Antibody Fv mutants against a BolA family transcriptional regulator

The target is a BolA family transcriptional regulator from Pseudomonadota: MNIAQFLKDKFPDAEISADGADCSTRLLIVSSHFEGLPTLARHRLVMSSLKEQFQSGEVHALSLETKTPSEIS

The starting Fv, numbered sequentially along each chain, is: VH: EVKLQESGGGLVQPGGSMKLSCVASGFTFSDEVMSWVRQSPEKGLEWVAEIDRPKDGSATHYAESVKGKFIISRDDSKSRLYLQMNSLRAEDTGIYYCVLESLTNPPEDYWGQGTSVTVSS VL: DIQLTQSPAFMAASPGEKVTITCSVSSSSIYDDVHWYQQKSETSPKPWIYGTSLLVSGVPVRFSGSGSGTSYSLTISSMEAEDAATYYCQQKDYVPITFGGGTKLEIK

The predicted pose of the binder on its target:
Amino acid sequence: MNIAQFLKDKFPDAEISADGADCSTRLLIVSSHFEGLPTLARHRLVMSSLKEQFQSGEVHALSLETKTPSEIS
Amino acid sequence: EVKLQESGGGLVQPGGSMKLSCVASGFTFSDEVMSWVRQSPEKGLEWVAEIDRPKDGSATHYAESVKGKFIISRDDSKSRLYLQMNSLRAEDTGIYYCVLESLTNPPEDYWGQGTSVTVSS
Amino acid sequence: DIQLTQSPAFMAASPGEKVTITCSVSSSSIYDDVHWYQQKSETSPKPWIYGTSLLVSGVPVRFSGSGSGTSYSLTISSMEAEDAATYYCQQKDYVPITFGGGTKLEIK
Repeated sequence: MNIAQFLKDKFPDAEISADGADCSTRLLIVSSHFEGLPTLARHRLVMSSLKEQFQSGEVHALSLETKTPSEIS
Repeated sequence: EVKLQESGGGLVQPGGSMKLSCVASGFTFSDEVMSWVRQSPEKGLEWVAEIDRPKDGSATHYAESVKGKFIISRDDSKSRLYLQMNSLRAEDTGIYYCVLESLTNPPEDYWGQGTSVTVSS
Repeated sequence: DIQLTQSPAFMAASPGEKVTITCSVSSSSIYDDVHWYQQKSETSPKPWIYGTSLLVSGVPVRFSGSGSGTSYSLTISSMEAEDAATYYCQQKDYVPITFGGGTKLEIK
């Protein structure tokens, strides 16, 4: 499964930029779901959606950047 | 190879102040959110404070019980985390842990060995 | 604030017994994340189970975690002497992050 598409289903309003090969992925996620959340809380929200993928080895490494739309405008 | 080492604890009188330090190694300190958690027999484990990465403005968040009394800070050039504790009271007695919940290598979670703080007359 | 209530506060188990420790959460979590720590005397808490059911590397497979909503548990399928410790549950979906009061587990 494509990690960016999987996360897009969980966060439909999100703008997701993905870079990387195989099981290593670098993501920028822009979503209004992050409004009011400190950095760790945003990362936990994303990581909870990927628990099985880390367990299975589909994702070995993931680098996240999480922003709200207002933080990038 | 992540290592976190706390220091600066000890005995202090009520109303006093104390500054804790945590030296970090084995990871890029400025890429991580850092936090303090304390433990006492009466109250168990309590999250105390966290401080964001410098690129996120080093934003701070505190437990209500310490807000206005404690100040978390970081010196990224020295890979050190600090906790300035003011107006100390008996309920602040406990072991204080430096904690890393890794942003760059999730789901890794690392705790130091702790430094003991006793607030007693 | 989300409160976590652990039960029992204390228990003892003989070698080979099944052990179940519970953690009750005062409100449902959006992503059902409860984490468990093991702590032995004179040491810091060690991560043990994350994301409700995922074992930290090196944790014996006799440990398992389960739960959803407001009810979570840690289970040891067959108690061993080295499992004697205090176990804490934690939620970190919402700030402030909160912990259960702990369950002290002793070997008989």

All structures and outcomes here are computed predictions, not measurements.

The first mutant has isoleucine in place of heavy Asn105, isoleucine in place of light Tyr31 and tyrosine in place of light Lys92. The asparagine has no stable contact, the old tyrosine lies against target Leu45 and Ser48, and the lysine meets target Arg44 through packing and a backbone hydrogen bond. Relative to the starting sequence, predicted binding improves, and this mutant becomes the parent sequence. In a shifted pose, heavy Ile105 packs against target Met47, Phe54, Leu62 and Leu64, and its backbone hydrogen-bonds to that of Leu62. Light Ile31 has no lasting partner, while light Tyr92 stays against target Arg44. Covering a hydrophobic patch and removing a like-charge pairing could both help.

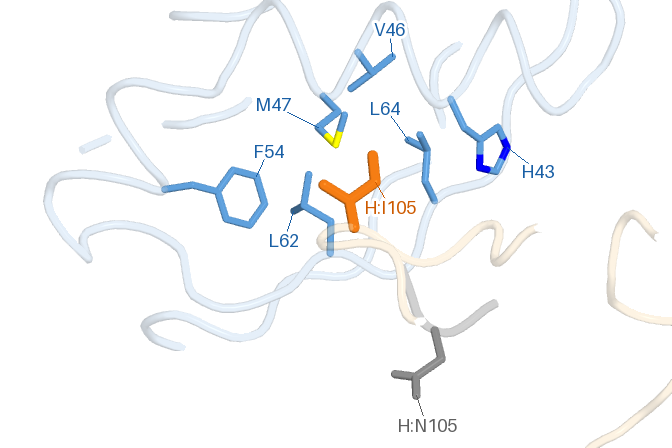
Isoleucine (new, orange) in place of heavy Asn105 (old, gray), with target Met47, Phe54, Leu62 and Leu64 in blue. In every panel, a dashed line is a polar contact in that particular model; some don't hold up in repeat predictions, and the text doesn't count them.

The next mutant has leucine in place of heavy Met34, asparagine in place of light Asp32 and phenylalanine in place of light Tyr92. The methionine makes no stable contact, the aspartate grazes target Ser48 and Lys51, and the tyrosine rests on target Arg44. This form is predicted to grip the target about as tightly, and the parent sequence stays. Light Phe92 meets target Leu40 and Arg44, and the other replaced positions behave as before, suggesting that the tyrosine hydroxyl is dispensable.

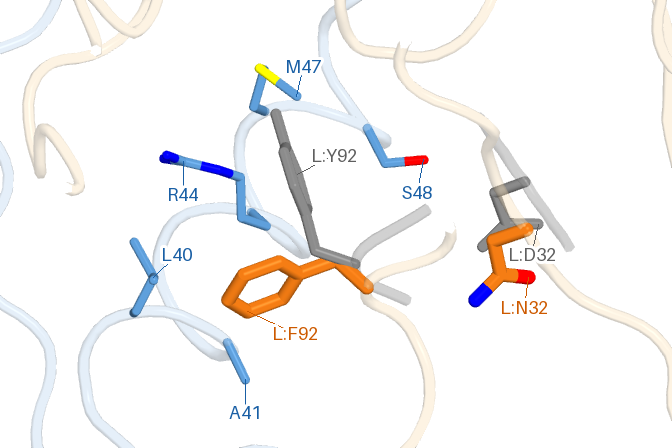
Phenylalanine in place of light Tyr92 and asparagine in place of light Asp32, near target Leu40, Arg44 and Ser48.

Methionine goes in place of both heavy Val33 and heavy Glu101, which touch target Leu40, and threonine in place of light Asp32, which brushes target Ser48 and Lys51. Under these replacements, the interface is expected to weaken. Both methionines still reach Leu40 and the threonine still skims Ser48, so the contacts offer little explanation.

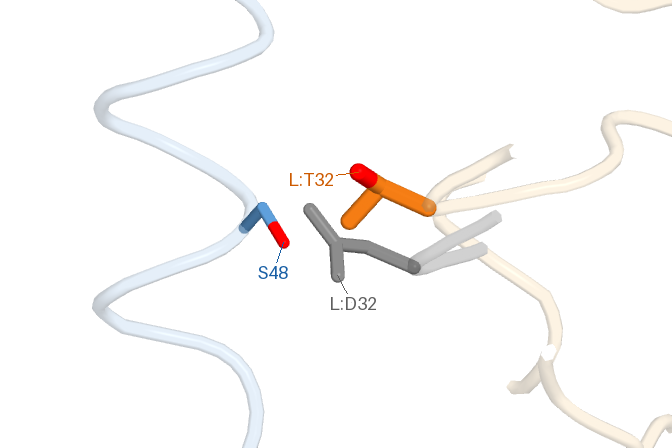
Threonine in place of light Asp32, beside target Ser48.

Another mutant has histidine in place of both heavy Arg53 and light Leu54, and methionine in place of heavy Ile105. The arginine forms a salt bridge with target Glu65, the leucine contacts target Lys51, Phe54 and Gln55, and the isoleucine occupies the hydrophobic patch. The result is a large predicted affinity loss. No reliable binding pose emerges, so the cause cannot be traced to particular contacts.

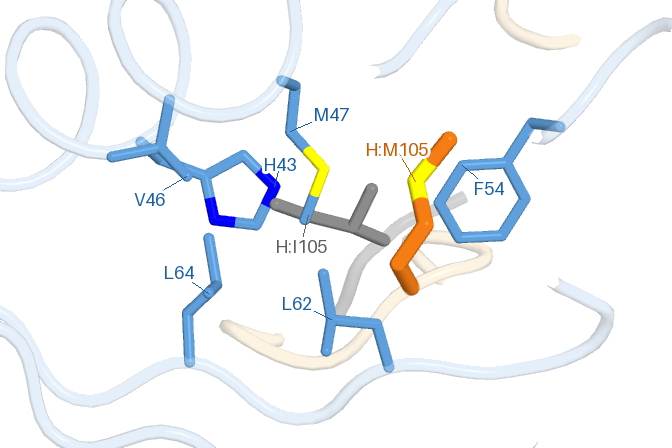
Methionine in place of heavy Ile105, with target Met47, Phe54, Leu62 and Leu64.

Glycine goes in place of light Ser53, which hydrogen-bonds to target Gln55. Relative to the parent sequence, predicted binding is essentially unchanged, and the replacement is not kept. The glycine only grazes Gln55, while light Val95 gains contact with target Pro38. The hydrogen bond appears to be worth little, perhaps because water can substitute for it.

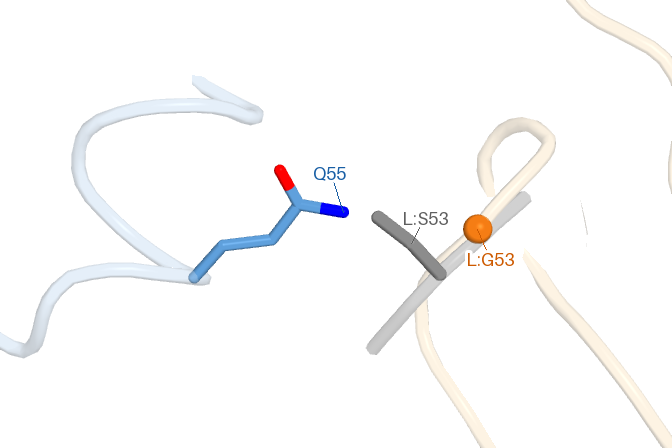
Glycine in place of light Ser53, beside target Gln55.

In the heavy CDR3 loop, lysine goes in place of Ser102, proline in place of Ile105 and serine in place of Pro106. The old serine brushes target Leu40 and Arg44, the isoleucine fills the patch, and the old proline lies on target Phe54 and Ala61. This form is predicted to grip less tightly. Heavy Pro105 only skims the patch's edge, heavy Lys102 and Ser106 find no stable partners, and heavy Leu103 trades target Thr39 and Leu40 for Arg44 and Met47. Moving a proline probably reshapes the loop, though no single replacement can be blamed.

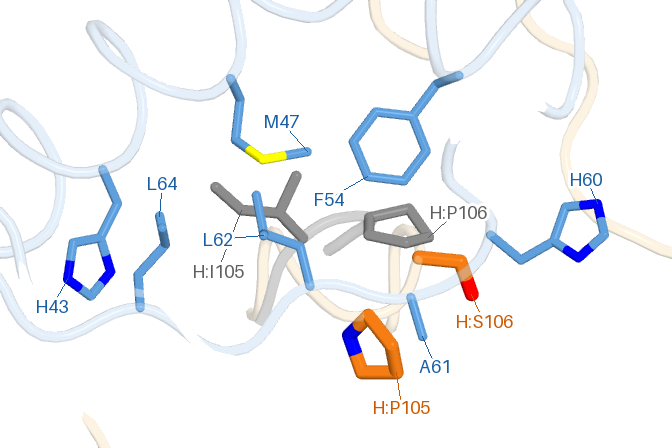
Proline in place of heavy Ile105 and serine in place of heavy Pro106, near target Phe54, Ala61 and Leu62.

Aspartate goes in place of light Gly51, a CDR2 residue in faint contact with target Met47 and Lys51. Under this replacement, the modelled interface becomes neither clearly stronger nor weaker, and the parent sequence stands. The aspartate packs against both residues without forming a salt bridge. The cost of partly burying its charge may offset the added contact.

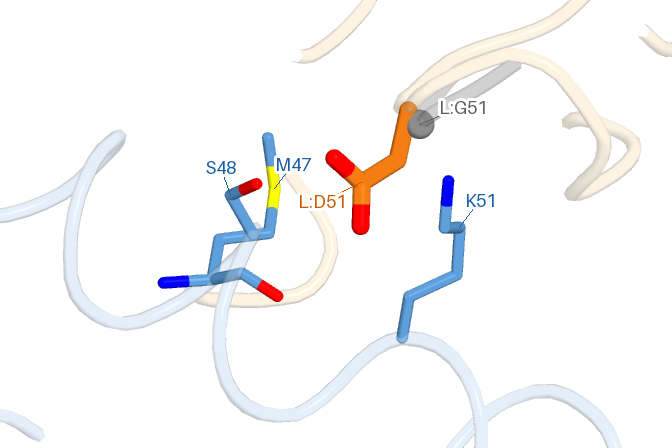
Aspartate in place of light Gly51, with target Met47, Ser48 and Lys51.

Asparagine, the starting residue, goes in place of heavy Ile105, which sits among target Met47, Phe54, Leu62 and Leu64. This mutant shows a predicted affinity loss. The asparagine keeps only Phe54, and the backbone hydrogen bond to Leu62 disappears. This isolates one replacement from the first mutant and indicates that isoleucine contributes in its own right, probably because a polar amide suits this greasy surface poorly.

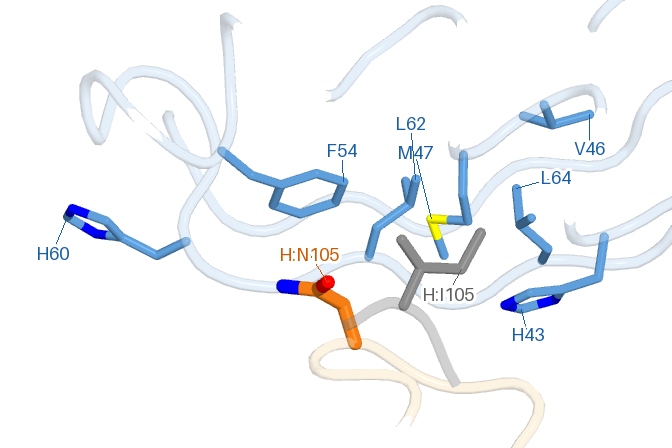
Asparagine in place of heavy Ile105, with target Met47, Phe54, Leu62 and Leu64.

The next mutant has arginine in place of heavy Asp56, glutamine in place of heavy Leu103 and asparagine in place of light Tyr50. The aspartate hydrogen-bonds to target Thr39, the leucine lies against target Thr39, Leu40 and His43, and the framework tyrosine rests on target Met47. Relative to the parent sequence, predicted binding deteriorates. Heavy Arg56 forms salt bridges with target Glu65 and Glu71 but also approaches target Arg42. Heavy Gln103 gains a backbone bond to target Leu64 while giving up Thr39 and Leu40, and light Asn50 leaves target Met47. Lost packing and charge repulsion may outweigh the new polar contacts.

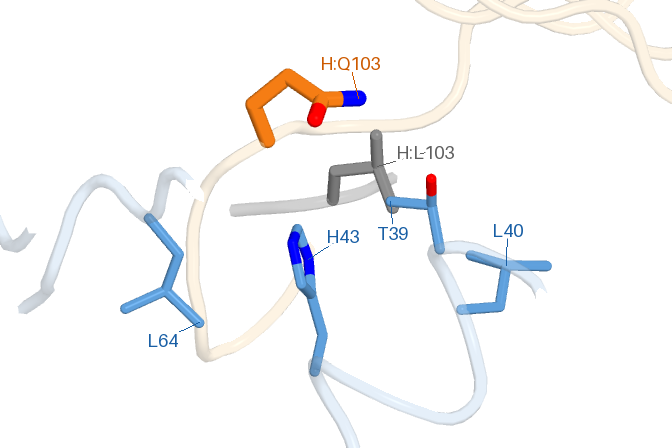
Glutamine in place of heavy Leu103, with target Thr39, Leu40, His43 and Leu64.

Proline alone goes in place of heavy Ile105, which covers the patch and bonds to the backbone of target Leu62. This form is expected to hold the target less tightly. The proline still touches target Met47, Phe54 and Leu62, but loses Leu64 and the hydrogen bond. Its compact ring and lack of a backbone amide hydrogen are plausible reasons.

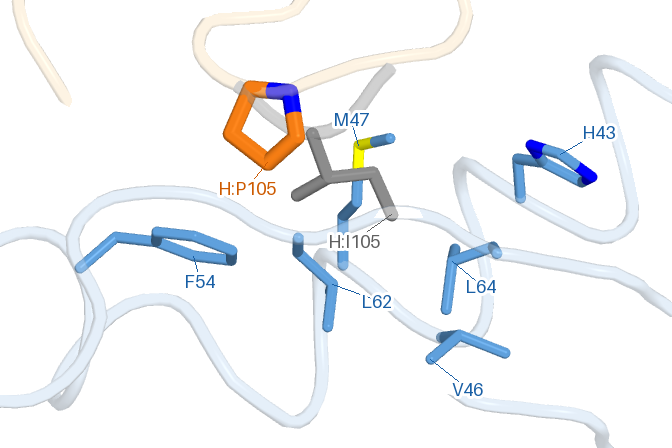
Proline in place of heavy Ile105, with target Met47, Phe54, Leu62 and Leu64.

Proline goes in place of light Tyr94, a CDR3 residue with no stable target contact. Under this replacement, the interface is predicted to strengthen, and the mutant becomes the parent sequence. Light Pro94 and light Ile30 now meet target Leu37, and light Ile31 gains target Ala41 and Arg44. The smaller, rigid residue may let the neighbouring CDR1 loop settle against the target helix.

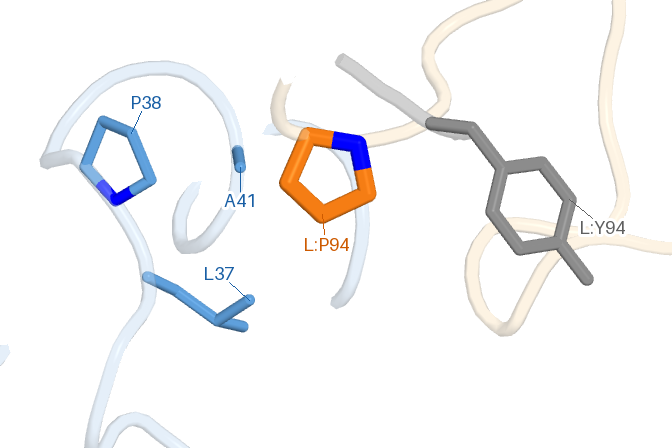
Proline in place of light Tyr94, with target Leu37, Pro38 and Ala41.

Lysine goes in place of heavy Pro54, serine in place of heavy Thr104 and valine in place of light Ile30. The proline has no regular partner, the threonine grazes target Arg44 and Leu62, and the isoleucine contacts target Leu37. The outcome is a predicted affinity loss. The lysine adds no contact and the serine only brushes Arg44. Light Val30 loses target Leu37, and light Ile31 comes away from target Ala41, Arg44 and Leu45. Valine may be too short to seat this loop, although it is not tested alone.

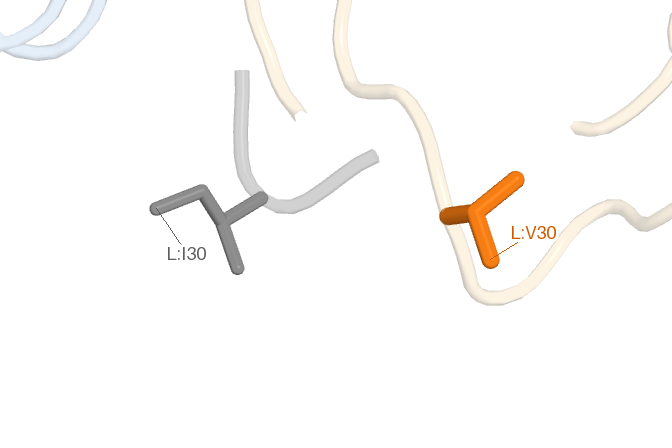
Valine in place of light Ile30, with no target residue near enough to draw.

Another mutant has isoleucine in place of heavy Leu103, valine in place of light Ile30 and glycine in place of light Ser53. On the target, the leucine contacts Thr39, Leu40 and His43, the old isoleucine meets Leu37, and the serine now just grazes Gln55. Relative to the parent sequence, predicted binding deteriorates sharply. Heavy Ile103 retains only target His43, and light Val30 and Ile31 again lack their packing. Since the glycine is neutral in the earlier parent sequence, the other replacements are the likelier causes, suggesting that shape matters as well as hydrophobicity.

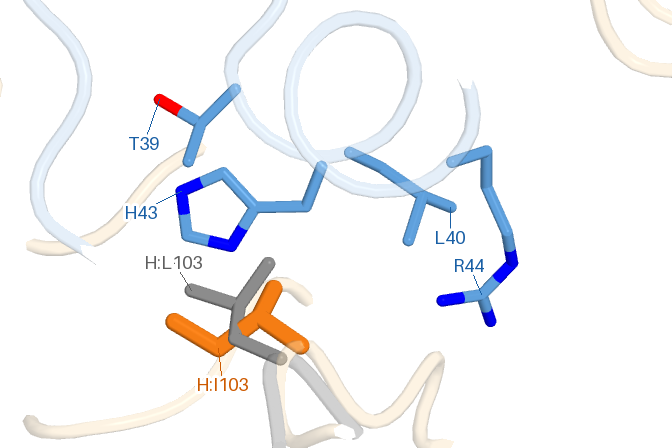
Isoleucine in place of heavy Leu103, with target Thr39, Leu40 and His43.

Leucine goes in place of heavy Val33, tyrosine in place of heavy Arg53 and leucine in place of light Gly51. The valine rests on target Leu40, the arginine now only brushes target Thr39, and the glycine skims target Met47 and Lys51. This form is predicted to grip far less tightly. Both leucines gain contacts and the tyrosine stays marginal, but heavy Leu103 loses target Leu40, and heavy Ser102 and Pro107 lose target Arg44. The added bulk may displace the heavy CDR3 loop.

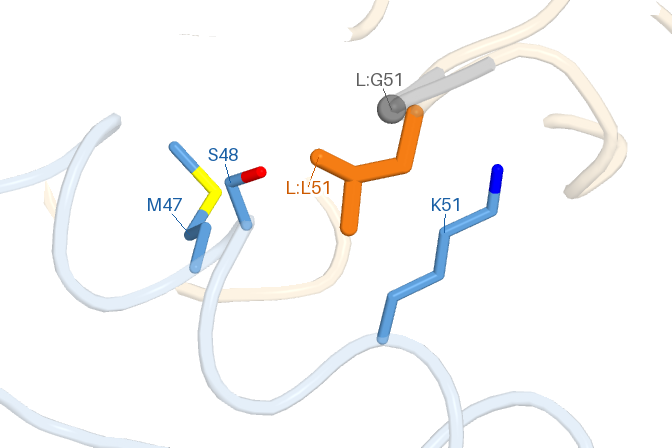
Leucine in place of light Gly51, with target Met47, Ser48 and Lys51.

Phenylalanine goes in place of heavy Glu101, which touches target Leu40, and methionine in place of both heavy Ile105 and Pro106, which together cover the patch and target Ala61. Under these replacements, the modelled interface becomes much weaker. The phenylalanine keeps Leu40, but heavy Met105 has no lasting contact and heavy Met106 reaches only target Met47. Flexible methionines may fail to hold the loop's shape, though their effect is not separated from the phenylalanine's.

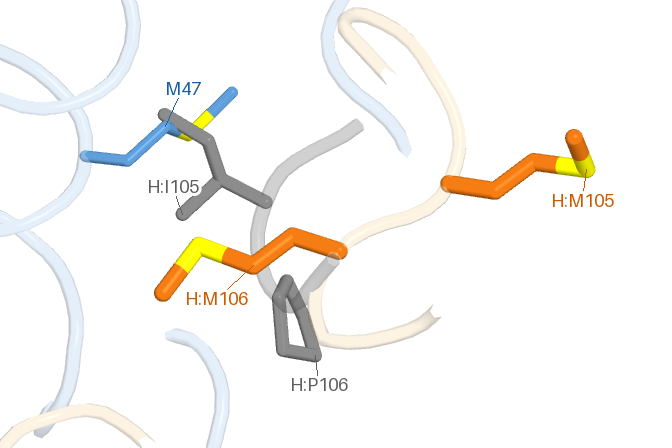
Methionine in place of heavy Ile105 and Pro106, near target Met47.

The next mutant has asparagine in place of both heavy Asp52 and light Asp33, and tyrosine in place of heavy Pro107. The heavy aspartate hydrogen-bonds to target Thr39, the light one touches target Ser48 and pairs with Lys51, and the proline lies on target Arg44 and Met47. The predicted affinity loss is large. The pose shifts, and although the Thr39 bond survives, the Lys51 salt bridge goes. The tyrosine keeps only Met47, which heavy Ile105 loses. Crowding by the ring and the missing charge pair could each contribute.

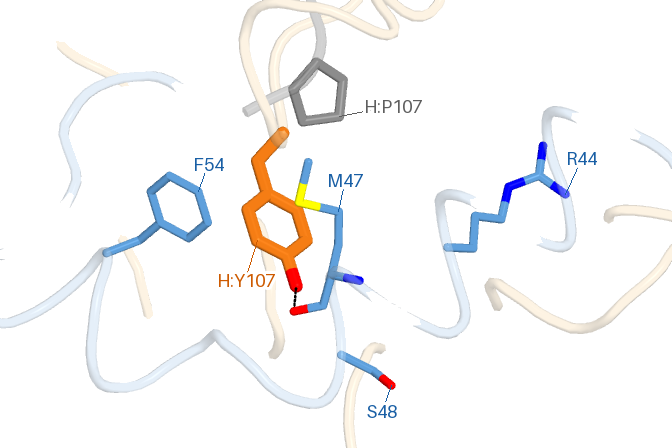
Tyrosine in place of heavy Pro107, with target Arg44, Met47, Ser48 and Phe54.

Glutamate goes in place of heavy Asp52, tyrosine in place of heavy Ser102 and aspartate in place of light Ile31. The old aspartate bonds to target Thr39, the serine makes a backbone hydrogen bond to target Arg44, and the isoleucine lies along target Ala41, Arg44 and Leu45. Relative to the parent sequence, computed binding deteriorates greatly. The glutamate still bonds to Thr39, but the tyrosine merely grazes target His43 and the new aspartate target Ser48. Bulk within heavy CDR3 and charge at a packing position are both plausible causes.

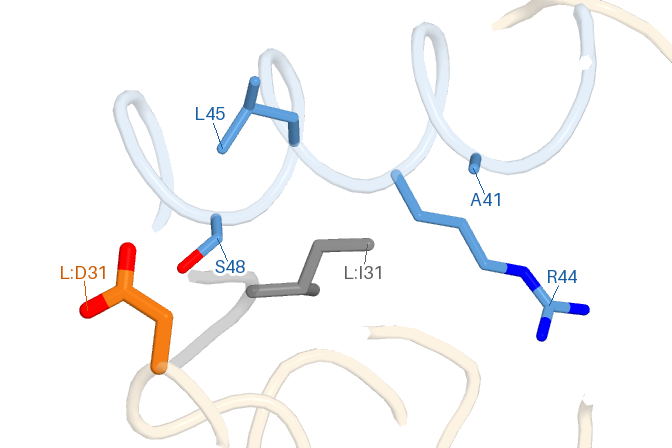
Aspartate in place of light Ile31, with target Ala41, Arg44, Leu45 and Ser48.

Arginine goes in place of heavy Ile105, glycine in place of heavy Pro107 and isoleucine in place of light Thr52. The old isoleucine fills the patch, the proline contacts target Arg44 and Met47, and the threonine brushes target Lys51. This form is predicted to grip much less tightly. The arginine only skims target His60 and Ala61, the glycine has no stable contact, and light Ile52 remains peripheral. Heavy Ser102 and Asp109 also lose their bonds to target Arg44. The patch probably disfavors a charge, and glycine may loosen the loop.

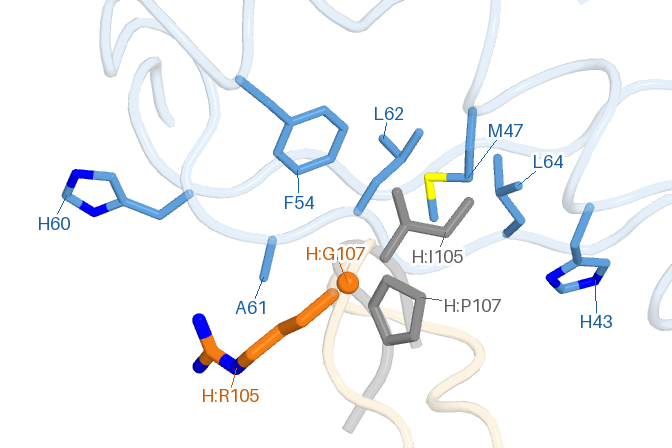
Arginine in place of heavy Ile105 and glycine in place of heavy Pro107, near target Met47, Phe54, His60 and Ala61.

The best design overall carries heavy Ile105 with light Ile31, Tyr92 and Pro94. It is predicted to bind far better than the starting Fv, with moderate confidence in the modelled interface. Its sequence is: VH: EVKLQESGGGLVQPGGSMKLSCVASGFTFSDEVMSWVRQSPEKGLEWVAEIDRPKDGSATHYAESVKGKFIISRDDSKSRLYLQMNSLRAEDTGIYYCVLESLTIPPEDYWGQGTSVTVSS VL: DIQLTQSPAFMAASPGEKVTITCSVSSSSIIDDVHWYQQKSETSPKPWIYGTSLLVSGVPVRFSGSGSGTSYSLTISSMEAEDAATYYCQQYDPVPITFGGGTKLEIK

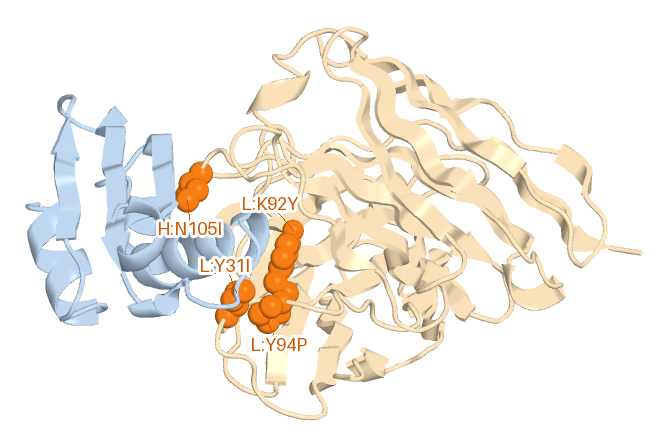
The whole final complex, with the target pale blue, the binder pale orange and side chains that differ from the start as orange spheres.

The predictions favor a heavy CDR3 loop that fits closely against the target's nonpolar surface. Heavy position 105 does best with isoleucine, which covers target Met47, Phe54, Leu62 and Leu64 while allowing a backbone hydrogen bond to Leu62. On the light chain, proline at 94 is favored beside target Leu37. Single replacements support both preferences.

Less directly, combined mutants favor keeping heavy Leu103 against target Thr39, Leu40 and His43, a small residue at heavy 102, and prolines at heavy 106 and 107. They also favor isoleucines at light 30 and 31, and the aspartates at heavy 52 and light 33 that engage target Thr39 and Lys51. At light 92, either tyrosine or phenylalanine appears to suit target Arg44. The models disfavor polar or charged residues at the nonpolar packing positions, rearranged prolines in heavy CDR3, and extra bulk that adds peripheral contacts at that loop's expense.